# Fitting a nanobody to a site on serine acetyltransferase

This site on bacterial serine acetyltransferase poses a mixed chemical problem. Positively charged arginines sit beside loops that offer small nonpolar patches and exposed backbone, and a binder has to make up for the water it displaces from the polar groups.

Target sequence: MVFKRFNEDIDAFMARDPAARSRIEIVLCYPGFQAIVVFRVARFLWRRRMFLLARMVSHLGRLATGIEIHPGATVGRRLVIDHGTGVVIGETAEIGNDVTLYQGVTLGGISPSVDSRAQVAVKRHPTLQAGVIIGSGAQILGPIVIGEGARVGANSVVTRDVAAGVTAVGIPAHVVAPRDRDVVERFSAYGTLAGGCPDPMQATIDVLTAQVMALTQRLDAMQARTDGRSDPASPPSDGTDGGAETHIEGAKQADGEGLRH

Starting nanobody: QVQLQESGGGLVQAGGSLRLSCAASRSIDDFHWMNWYRQPPGMQRELVATITRDDRTYYADSVKGRFTISRDRARNTVYLQMNSLKPEDTGVYYCNAKEFDDDLGDYDDYWGQGTQVTVSS

Predicted complex (target, then binder):
């Protein structure tokens, strides 16, 4: 039982790190694996109600690896902590099977209210469902759920639930695209999509830029008519004002600019 | 060994409602998470809703605001209330329970047999 779990965790590191050369290298040179082993010892003590000793073992693990896993956390099998330095996993965190965490990831709580009777023992740290990948430096905060197979981009700040199979990025994090099998296989180190992921902020900027350009063209045309004799040399290259009088409702729903009120 | 039995599926018109039930053979307090999954025709199974041991809930974006997961500890039953149903909600709905085995450091999955939900336009 213990040896089987030990071997499963080594196999998970071998499978998810192409630089790994041997099983002994994982045991001796991979702080993510070492931190998990120390956590399992600390968790055993924690279950036996030896809370101080469990915390002392956990702190020694943190000193040796730079990785802090609270012994109260619930951690499934085949967790891989890649690179690992600066990972912090809080007391009420729940981690499903086959999760991958990169360096600097925080599974942290939100401070309880300051009322005199607040229950600090409640669930206040994240839940990561099976197969979740959390990119380097991401901050996952509060008793939120990161759904099965979801991906969180590097350095994101996540304070809301993330649906299964989707990718969330940014500060604050927002959904980029639904996950599918082909996209999941291209997920790169540090929690970024291989082959590029569209930047939602840039997409928003592009839309707003187009709107500003269109309005500017309309203002220029109005000023030319006010300043006297000018004929447009050509139709506006990007104008939606004149075309809107046709009132055709076959357009994409994403822009939401139907002509009717 | 755990048995999960789904019921409540059927044919319904778009805009209608159904309530799915999942009866467990054991106390549902033993499970860390209970979930509803669905498999649309010709597509892969997808997570629809989750209820945690402390009654926190979360939903797929496609169903948020329309579906509600809940449970009855006395009956060892988890429910999925599905309102404002759309044809794209058609599929086989599966109940799933995840139990943490602290001795193994592992989450075990238990699945029901599935119940068909068909939403006609």
């Amino acid at each position: 039982m213990v040896f089987k779990r030990f071997n499963e965790d080594i196999d998970a590191f071998m499978a998810r790190d192409p630089a790994a050369r041997s099983r002994i290298e994982i045991v001796l040179c991979y702080p993510g694996f070492q931190a998990i082993v120390v956590f399992r010892v600390a968790r055993f003590l924690w279950r036996r109600r030896m809370f101080l000793l469990a915390r002392m073992v956990s702190h020694l693990g943190r000193l040796a690896t730079g990785i802090e896993i609270h012994p109260g956390a619930t951690v499934g099998r085949r967790l891989v902590i890649d690179h690992g330095t600066g990972v912090v996993i809080g007391e009420t965190a729940e981690i499903g099977n086959d999760v991958t965490l990169y360096q600097g990831v925080t599974l942290g709580g939100i401070s309880p209210s300051v009322d005199s009777r607040a229950q600090v023992a409640v669930k206040r740290h994240p839940t990561l469902q099976a197969g979740v990948i959390i990119g380097s430096g991401a901050q996952i905060l509060g008793p939120i759920v990161i759904g099965e197979g979801a991906r969180v981009g590097a350095n994101s700040v996540v304070t809301r639930d993330v649906a299964a199979g989707v990718t969330a990025v940014g500060i604050p994090a927002h959904v980029v695209a639904p996950r599918d099998r082909d996209v999941v296989e291209r997920f790169s180190a540090y929690g970024t999509l291989a082959g590029g992921c569209p930047d939602p902020m840039q997409a928003t900027i592009d839309v707003l830029t187009a709107q500003v350009m269109a309005l500017t063209q309309r203002l220029d045309a109005m000023q030319a008519r006010t300043d006297g004799r000018s004929d447009p040399a050509s139709p506006p290259s990007d104008g939606t004002d004149g075309g809107a009088e046709t009132h055709i409702e076959g357009a994409k729903q994403a822009d939401g600019e139907g002509l009717r009120h | 060994q755990v048995q999960l039995q789904e019921s409540g599926g059927g044919l319904v018109q778009a805009g209608g409602s159904l309530r799915l039930s999942c009866a467990a053979s054991r106390s549902i307090d033993d499970f860390h998470w209970m979930n509803w999954y669905r498999q649309p025709p010709g597509m892969q199974r997808e997570l629809v809703a989750t209820i945690t041991r402390d009654d926190r809930t979360y939903y797929a974006d496609s169903v948020k605001g329309r579906f509600t997961i809940s449970r009855d500890r006395a009956r060892n039953t988890v429910y999925l209330q599905m309102n404002s149903l759309k044809p794209e909600d058609t599929g086989v709905y599966y109940c799933n329970a995840k139990e943490f085995d602290d001795d193994l450091g592992d989450y075990d999955d238990y699945w029901g047999q599935g119940t068909q939900v068909t939403v006609s336009s």

Numbering is sequential along each chain, with no antibody scheme applied. Nothing here was measured: the complexes were predicted, and each effect on binding was judged from those models. Every round mutated the running best, initially the starting nanobody, and was compared with it.

## Round 1: G105T

G105, in the binder's CDR3, made a backbone-to-backbone hydrogen bond with target R77. With G105T, the binder's predicted hold on the target loosened sharply. No reliable bound arrangement emerged, so any explanation is tentative, but threonine's β-branch may not suit this stretch of backbone. Glycine stayed.

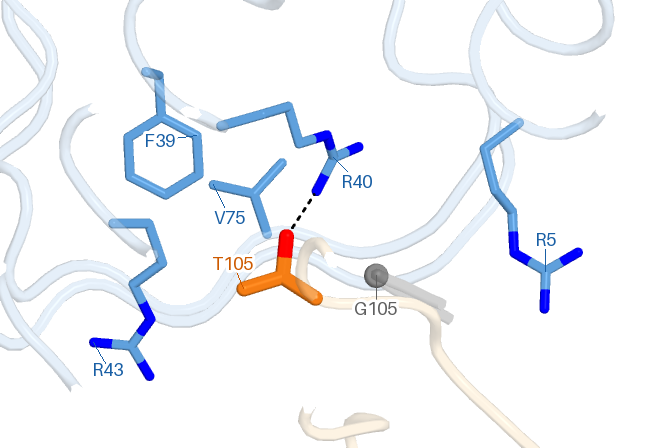
G105T near target R5, R40 and R43, with the old side chain in gray, the new one in orange and target residues in blue. The close-ups each come from a single predicted structure, whose polar contacts are dashed; the text follows the consensus of the predictions, so the two can differ.

## Round 2: Y107F

Binder Y107, also in CDR3, lay against target loop residues G76, I95, G96 and N97 and hydrogen-bonded to the I95 backbone. For this binder, Y107F was predicted to be roughly binding-neutral. Phenylalanine covered much the same patch and traded the I95 bond for one from its own backbone to N97, while binder T50 lost its bond to target Q129. The hydroxyl appeared dispensable, but tyrosine was kept.

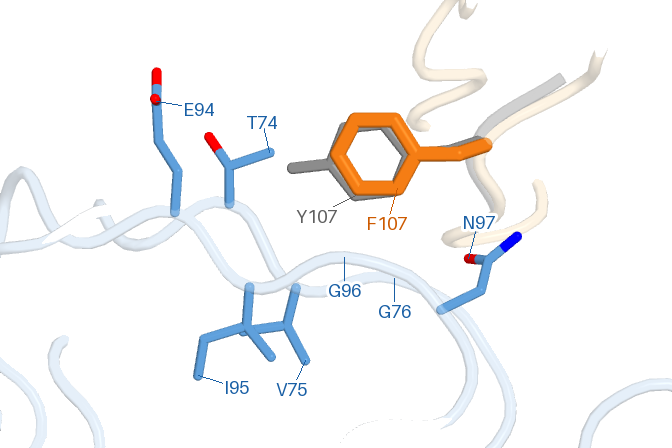
Y107F beside target T74, G76, I95, G96 and N97.

## Round 3: D103E

CDR3 residue D103 formed a salt bridge with target R47 and used its backbone to hydrogen-bond to target R5. Computed binding with D103E was essentially unaltered. The longer acid kept the R5 bond but lost the bridge, suggesting that this exact pairing was not essential. The mutation was not adopted.

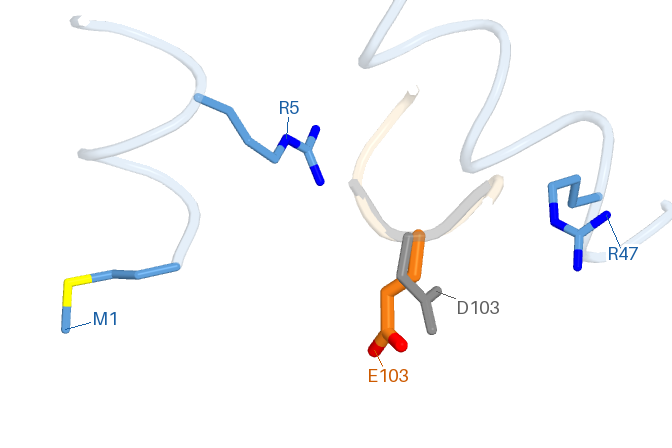
D103E with target M1, R5 and R47.

## Round 4: D103S

D103S removed the charge from the same aspartate, the partner of target R5 and R47. If it was introduced, the models indicated, binding would weaken greatly. The complex could not be modeled with confidence. Since glutamate had been tolerated, negative charge near the arginines may have mattered even without a direct bridge. Aspartate remained.

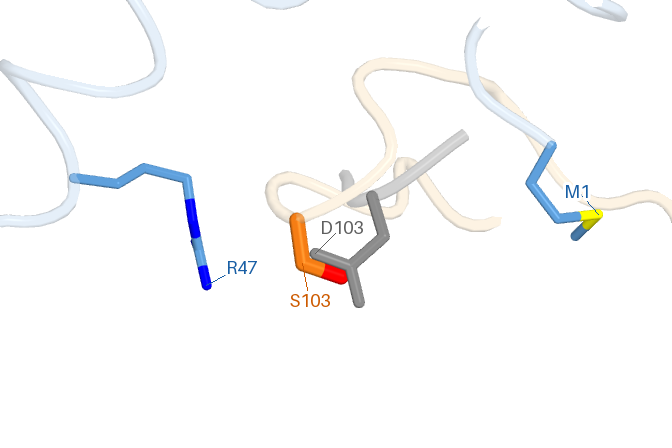
D103S with target M1 and R47.

## Round 5: Y107S

Y107S replaced the binder ring lying on target G76 and I95 to N97 with a small polar group. When it was modeled, the complex was strongly destabilized. There was no dependable placement to inspect, but serine probably left bare the surface that either aromatic ring had covered. It was discarded.

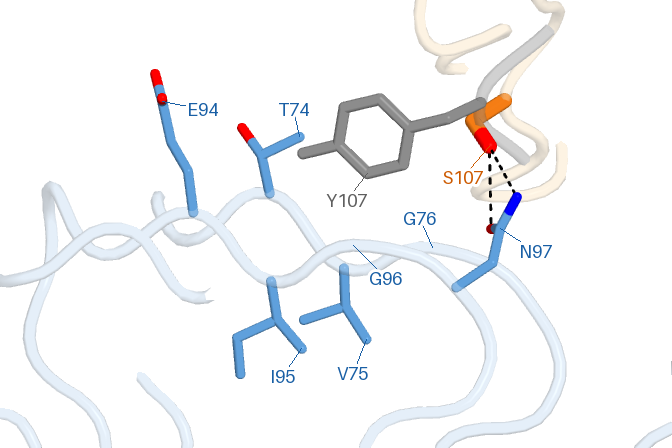
Y107S beside target G76, I95, G96 and N97.

## Round 6: Y107Q

Y107Q put a longer polar side chain in place of that ring and its bond to the target's I95 backbone. With glutamine, the predicted grip became far weaker. Again the binding position was uncertain. Reach and hydrogen-bonding ability were apparently no substitute for a flat face, and tyrosine stayed.

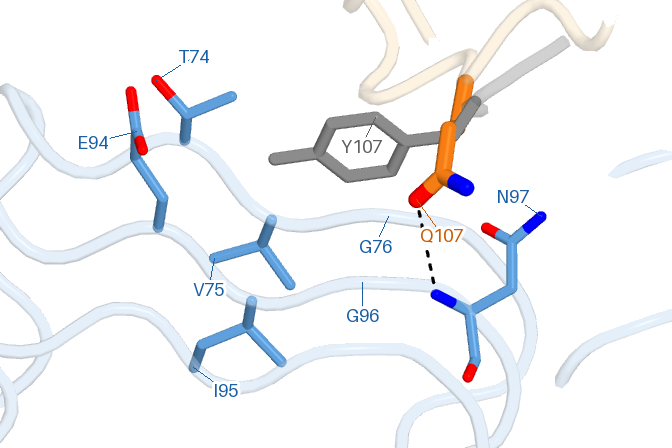
Y107Q beside target G76, I95, G96 and N97.

## Round 7: Y58D and D106S

Binder Y58, in CDR2, rested on target V145, G147 and D161, while CDR3's D106 touched target R77 and hydrogen-bonded to N97. Together, Y58D and D106S were about neutral for predicted binding. D58 touched target A163 instead, and S106 kept only the R77 contact. Binder L104 and Y107 also lost their bonds to target R5 and I95. The contacts did not explain why these losses were tolerated, and neither mutation was kept.

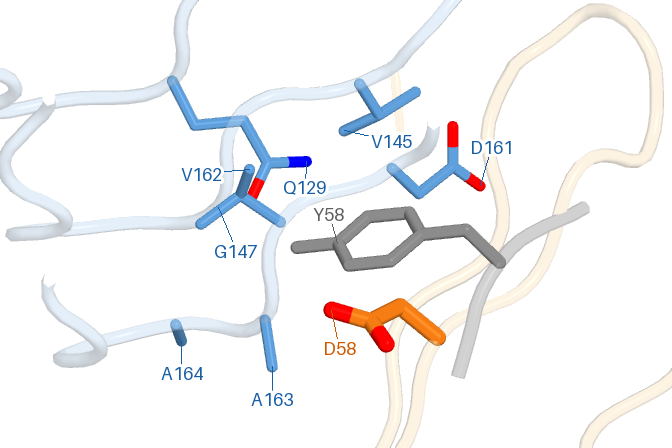
Y58D with target V145, G147, D161 and A163.

## Round 8: G105A

G105A added a methyl group where the binder's backbone bonded to target R77. The calculation gave about the same binding. Alanine preserved that bond and touched target R40, though binder R56 and L104 lost their bonds to target P143 and R5. There seemed to be room for an unbranched side chain, but the running best did not change.

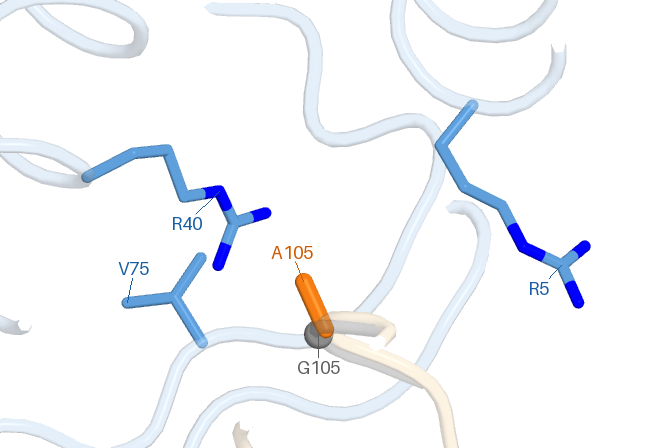
G105A with target R5, R40 and V75.

## Round 9: Y107V

Y107V swapped the binder ring spanning target G76 and I95 to N97 for a compact nonpolar group. With valine introduced, binding was expected to weaken. It packed only against G96, with its backbone bonded to N97, so hydrophobicity without breadth seemed insufficient. It was dropped.

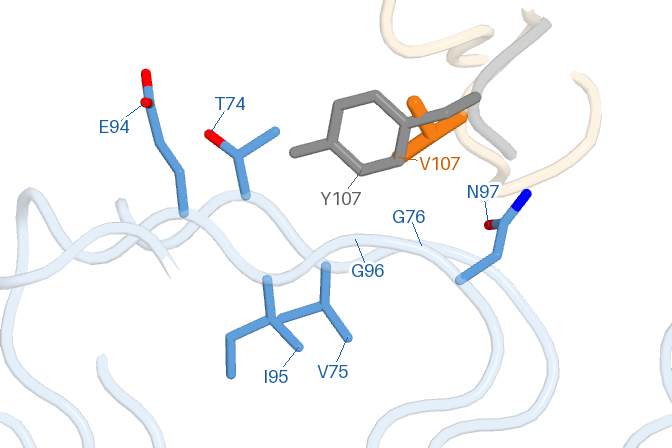
Y107V beside target G76, I95, G96 and N97.

## Round 10: L104D

CDR3's L104 touched target M1 and hydrogen-bonded through its backbone to target R5. When L104D was modeled, the complex was stabilized. Aspartate gave up M1 but formed a salt bridge with R5, and its backbone bonded to target R77. An acid likely suited these positive surroundings better than leucine. This became the running best.

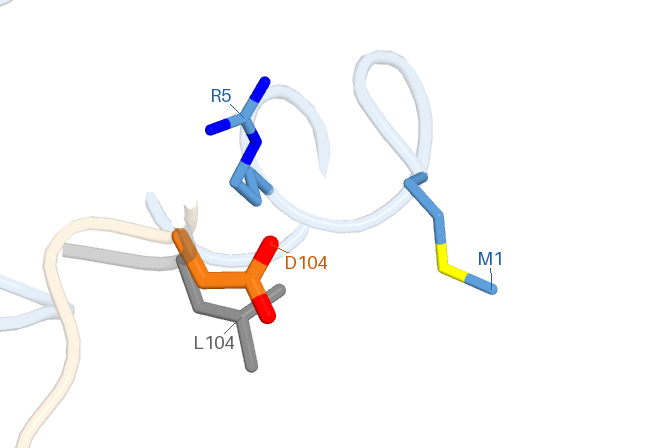
L104D with target M1 and R5.

## Round 11: Y58N

In the running best, Y58 leaned on target V145 and D161. With Y58N, the predicted hold tightened greatly. Asparagine still touched V145 and hydrogen-bonded to the target backbone at V145 and V162, although binder Y107 lost a backbone bond to target N97. A short neutral amide can both donate and accept hydrogen bonds, which probably suited this exposed backbone. Y58N was carried forward alongside L104D.

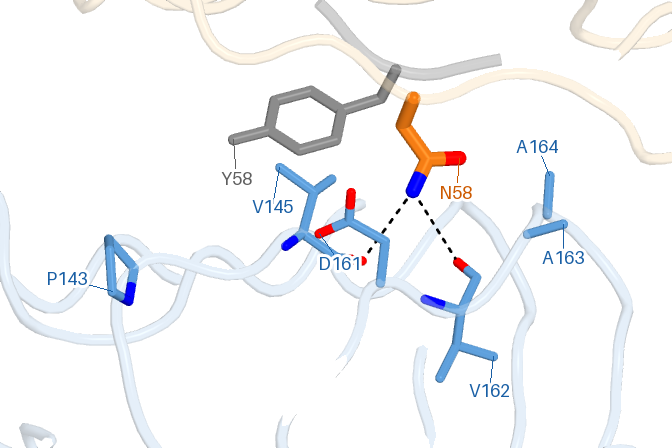
Y58N with target V145, D161 and V162.

## Round 12: G105E

G105E placed an acid on the binder residue whose backbone paired with target R77. It proved roughly binding-neutral in the prediction. Glutamate kept that bond and formed salt bridges with target R5 and R40, while binder Y107 lost its packing on target N97. The cost of stripping water from the charges may have offset the bridges. Glycine stayed.

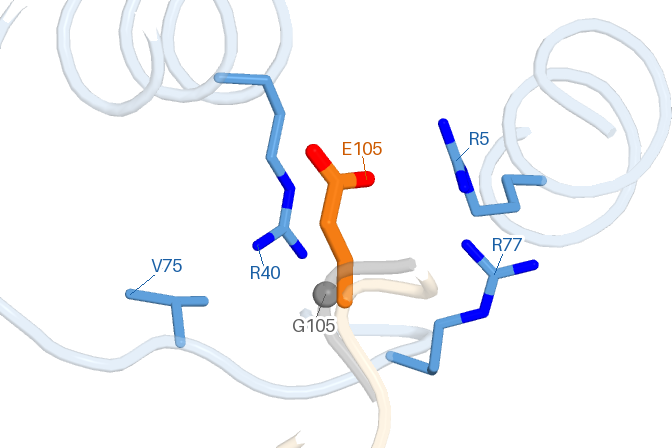
G105E with target R5, R40 and R77.

## Round 13: G105E and Y107W

This round paired G105E, at the backbone contact with target R77, with Y107W, at the ring on target G76 and I95 to N97. Computed binding for the pair was tighter.

E105 bridged to target R5, R40 and R77, though its backbone bond was gone. W107 covered target T74, I95, G96 and N97 and bonded to the I95 backbone. Binder R56 gained packing on target I144 and V145, while N58 lost its V145 bond and D104 its R77 bond. Because G105E alone had been neutral, the broader ring probably made the difference, but tryptophan was never tried without the glutamate. Both entered the running best.

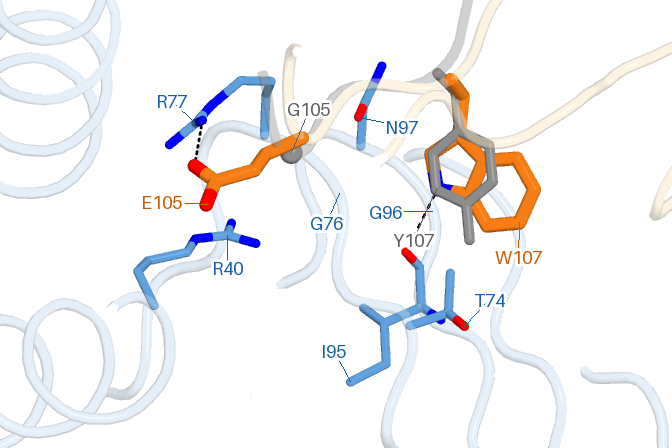
Y107W and G105E with target R40, T74, R77, I95 and N97.

## Round 14: H32L and D104T

Binder H32, in CDR1, only grazed target E94, and D104 held its salt bridge with target R5. With H32L and D104T introduced, binding was predicted to stay about the same. L32 brushed target T74 and E94, and T104 brushed R5 and R77. Binder W33 gained contact with target G96 and N58 regained its V145 bond, while R56 lost its new packing. Those gains, or E105's charge nearby, may have made up for the missing bridge. Neither mutation was retained.

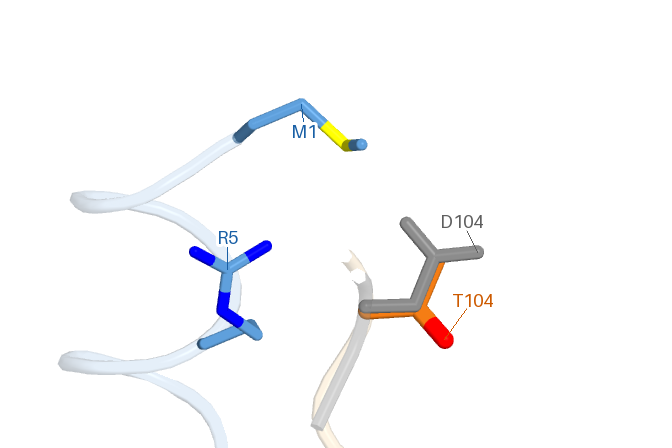
D104T with target M1 and R5.

## Round 15: N58M and W107T

Binder N58 touched target V145 and bonded to the V162 backbone, while W107 covered target T74 and I95 to N97. When N58M and W107T were modeled together, the complex was greatly destabilized. M58 packed on target V145, G147 and A163 without the hydrogen bond, and T107 made no lasting contact. Binder F100 spread onto target G76 and G96, but W33 and D103 lost their bonds to target E94 and R5. Losing the ring fitted earlier results, though the two mutations' effects could not be separated. Both were dropped.

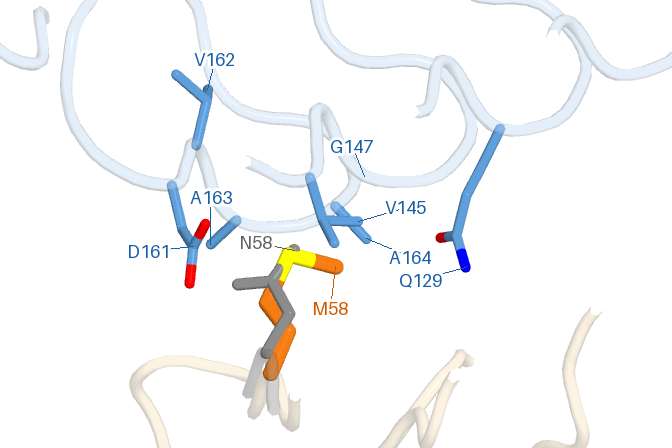
N58M with target V145, G147, V162 and A163.

## The overall best

The round 13 design, carrying Y58N, L104D, G105E and Y107W, finished best. Its predicted binding was far better than the start's, with a confidently modeled interface.

Final nanobody: QVQLQESGGGLVQAGGSLRLSCAASRSIDDFHWMNWYRQPPGMQRELVATITRDDRTNYADSVKGRFTISRDRARNTVYLQMNSLKPEDTGVYYCNAKEFDDDDEDWDDYWGQGTQVTVSS

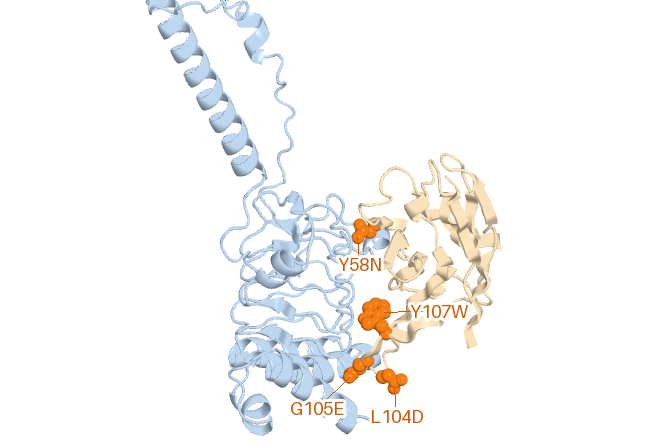
The final complex, with the target in pale blue, the binder in pale orange and the side chains that differ from the start as orange spheres.

## What this target wants

The predictions favored an acidic CDR3, from D102 to D106, facing target R5, R40, R43, R47 and R77. An acid at 103 mattered, and aspartate beat leucine at 104, although extra salt bridges did not always help. They also favored a broad aromatic at binder 107, over the target loop around G96, and asparagine at 58, against the backbone near V162. Binder W33, Y37, T50, R56 and F100 supplied further contacts but were never varied.

The models argued against serine at 103, β-branched threonine at 105, and small or non-aromatic side chains at 107.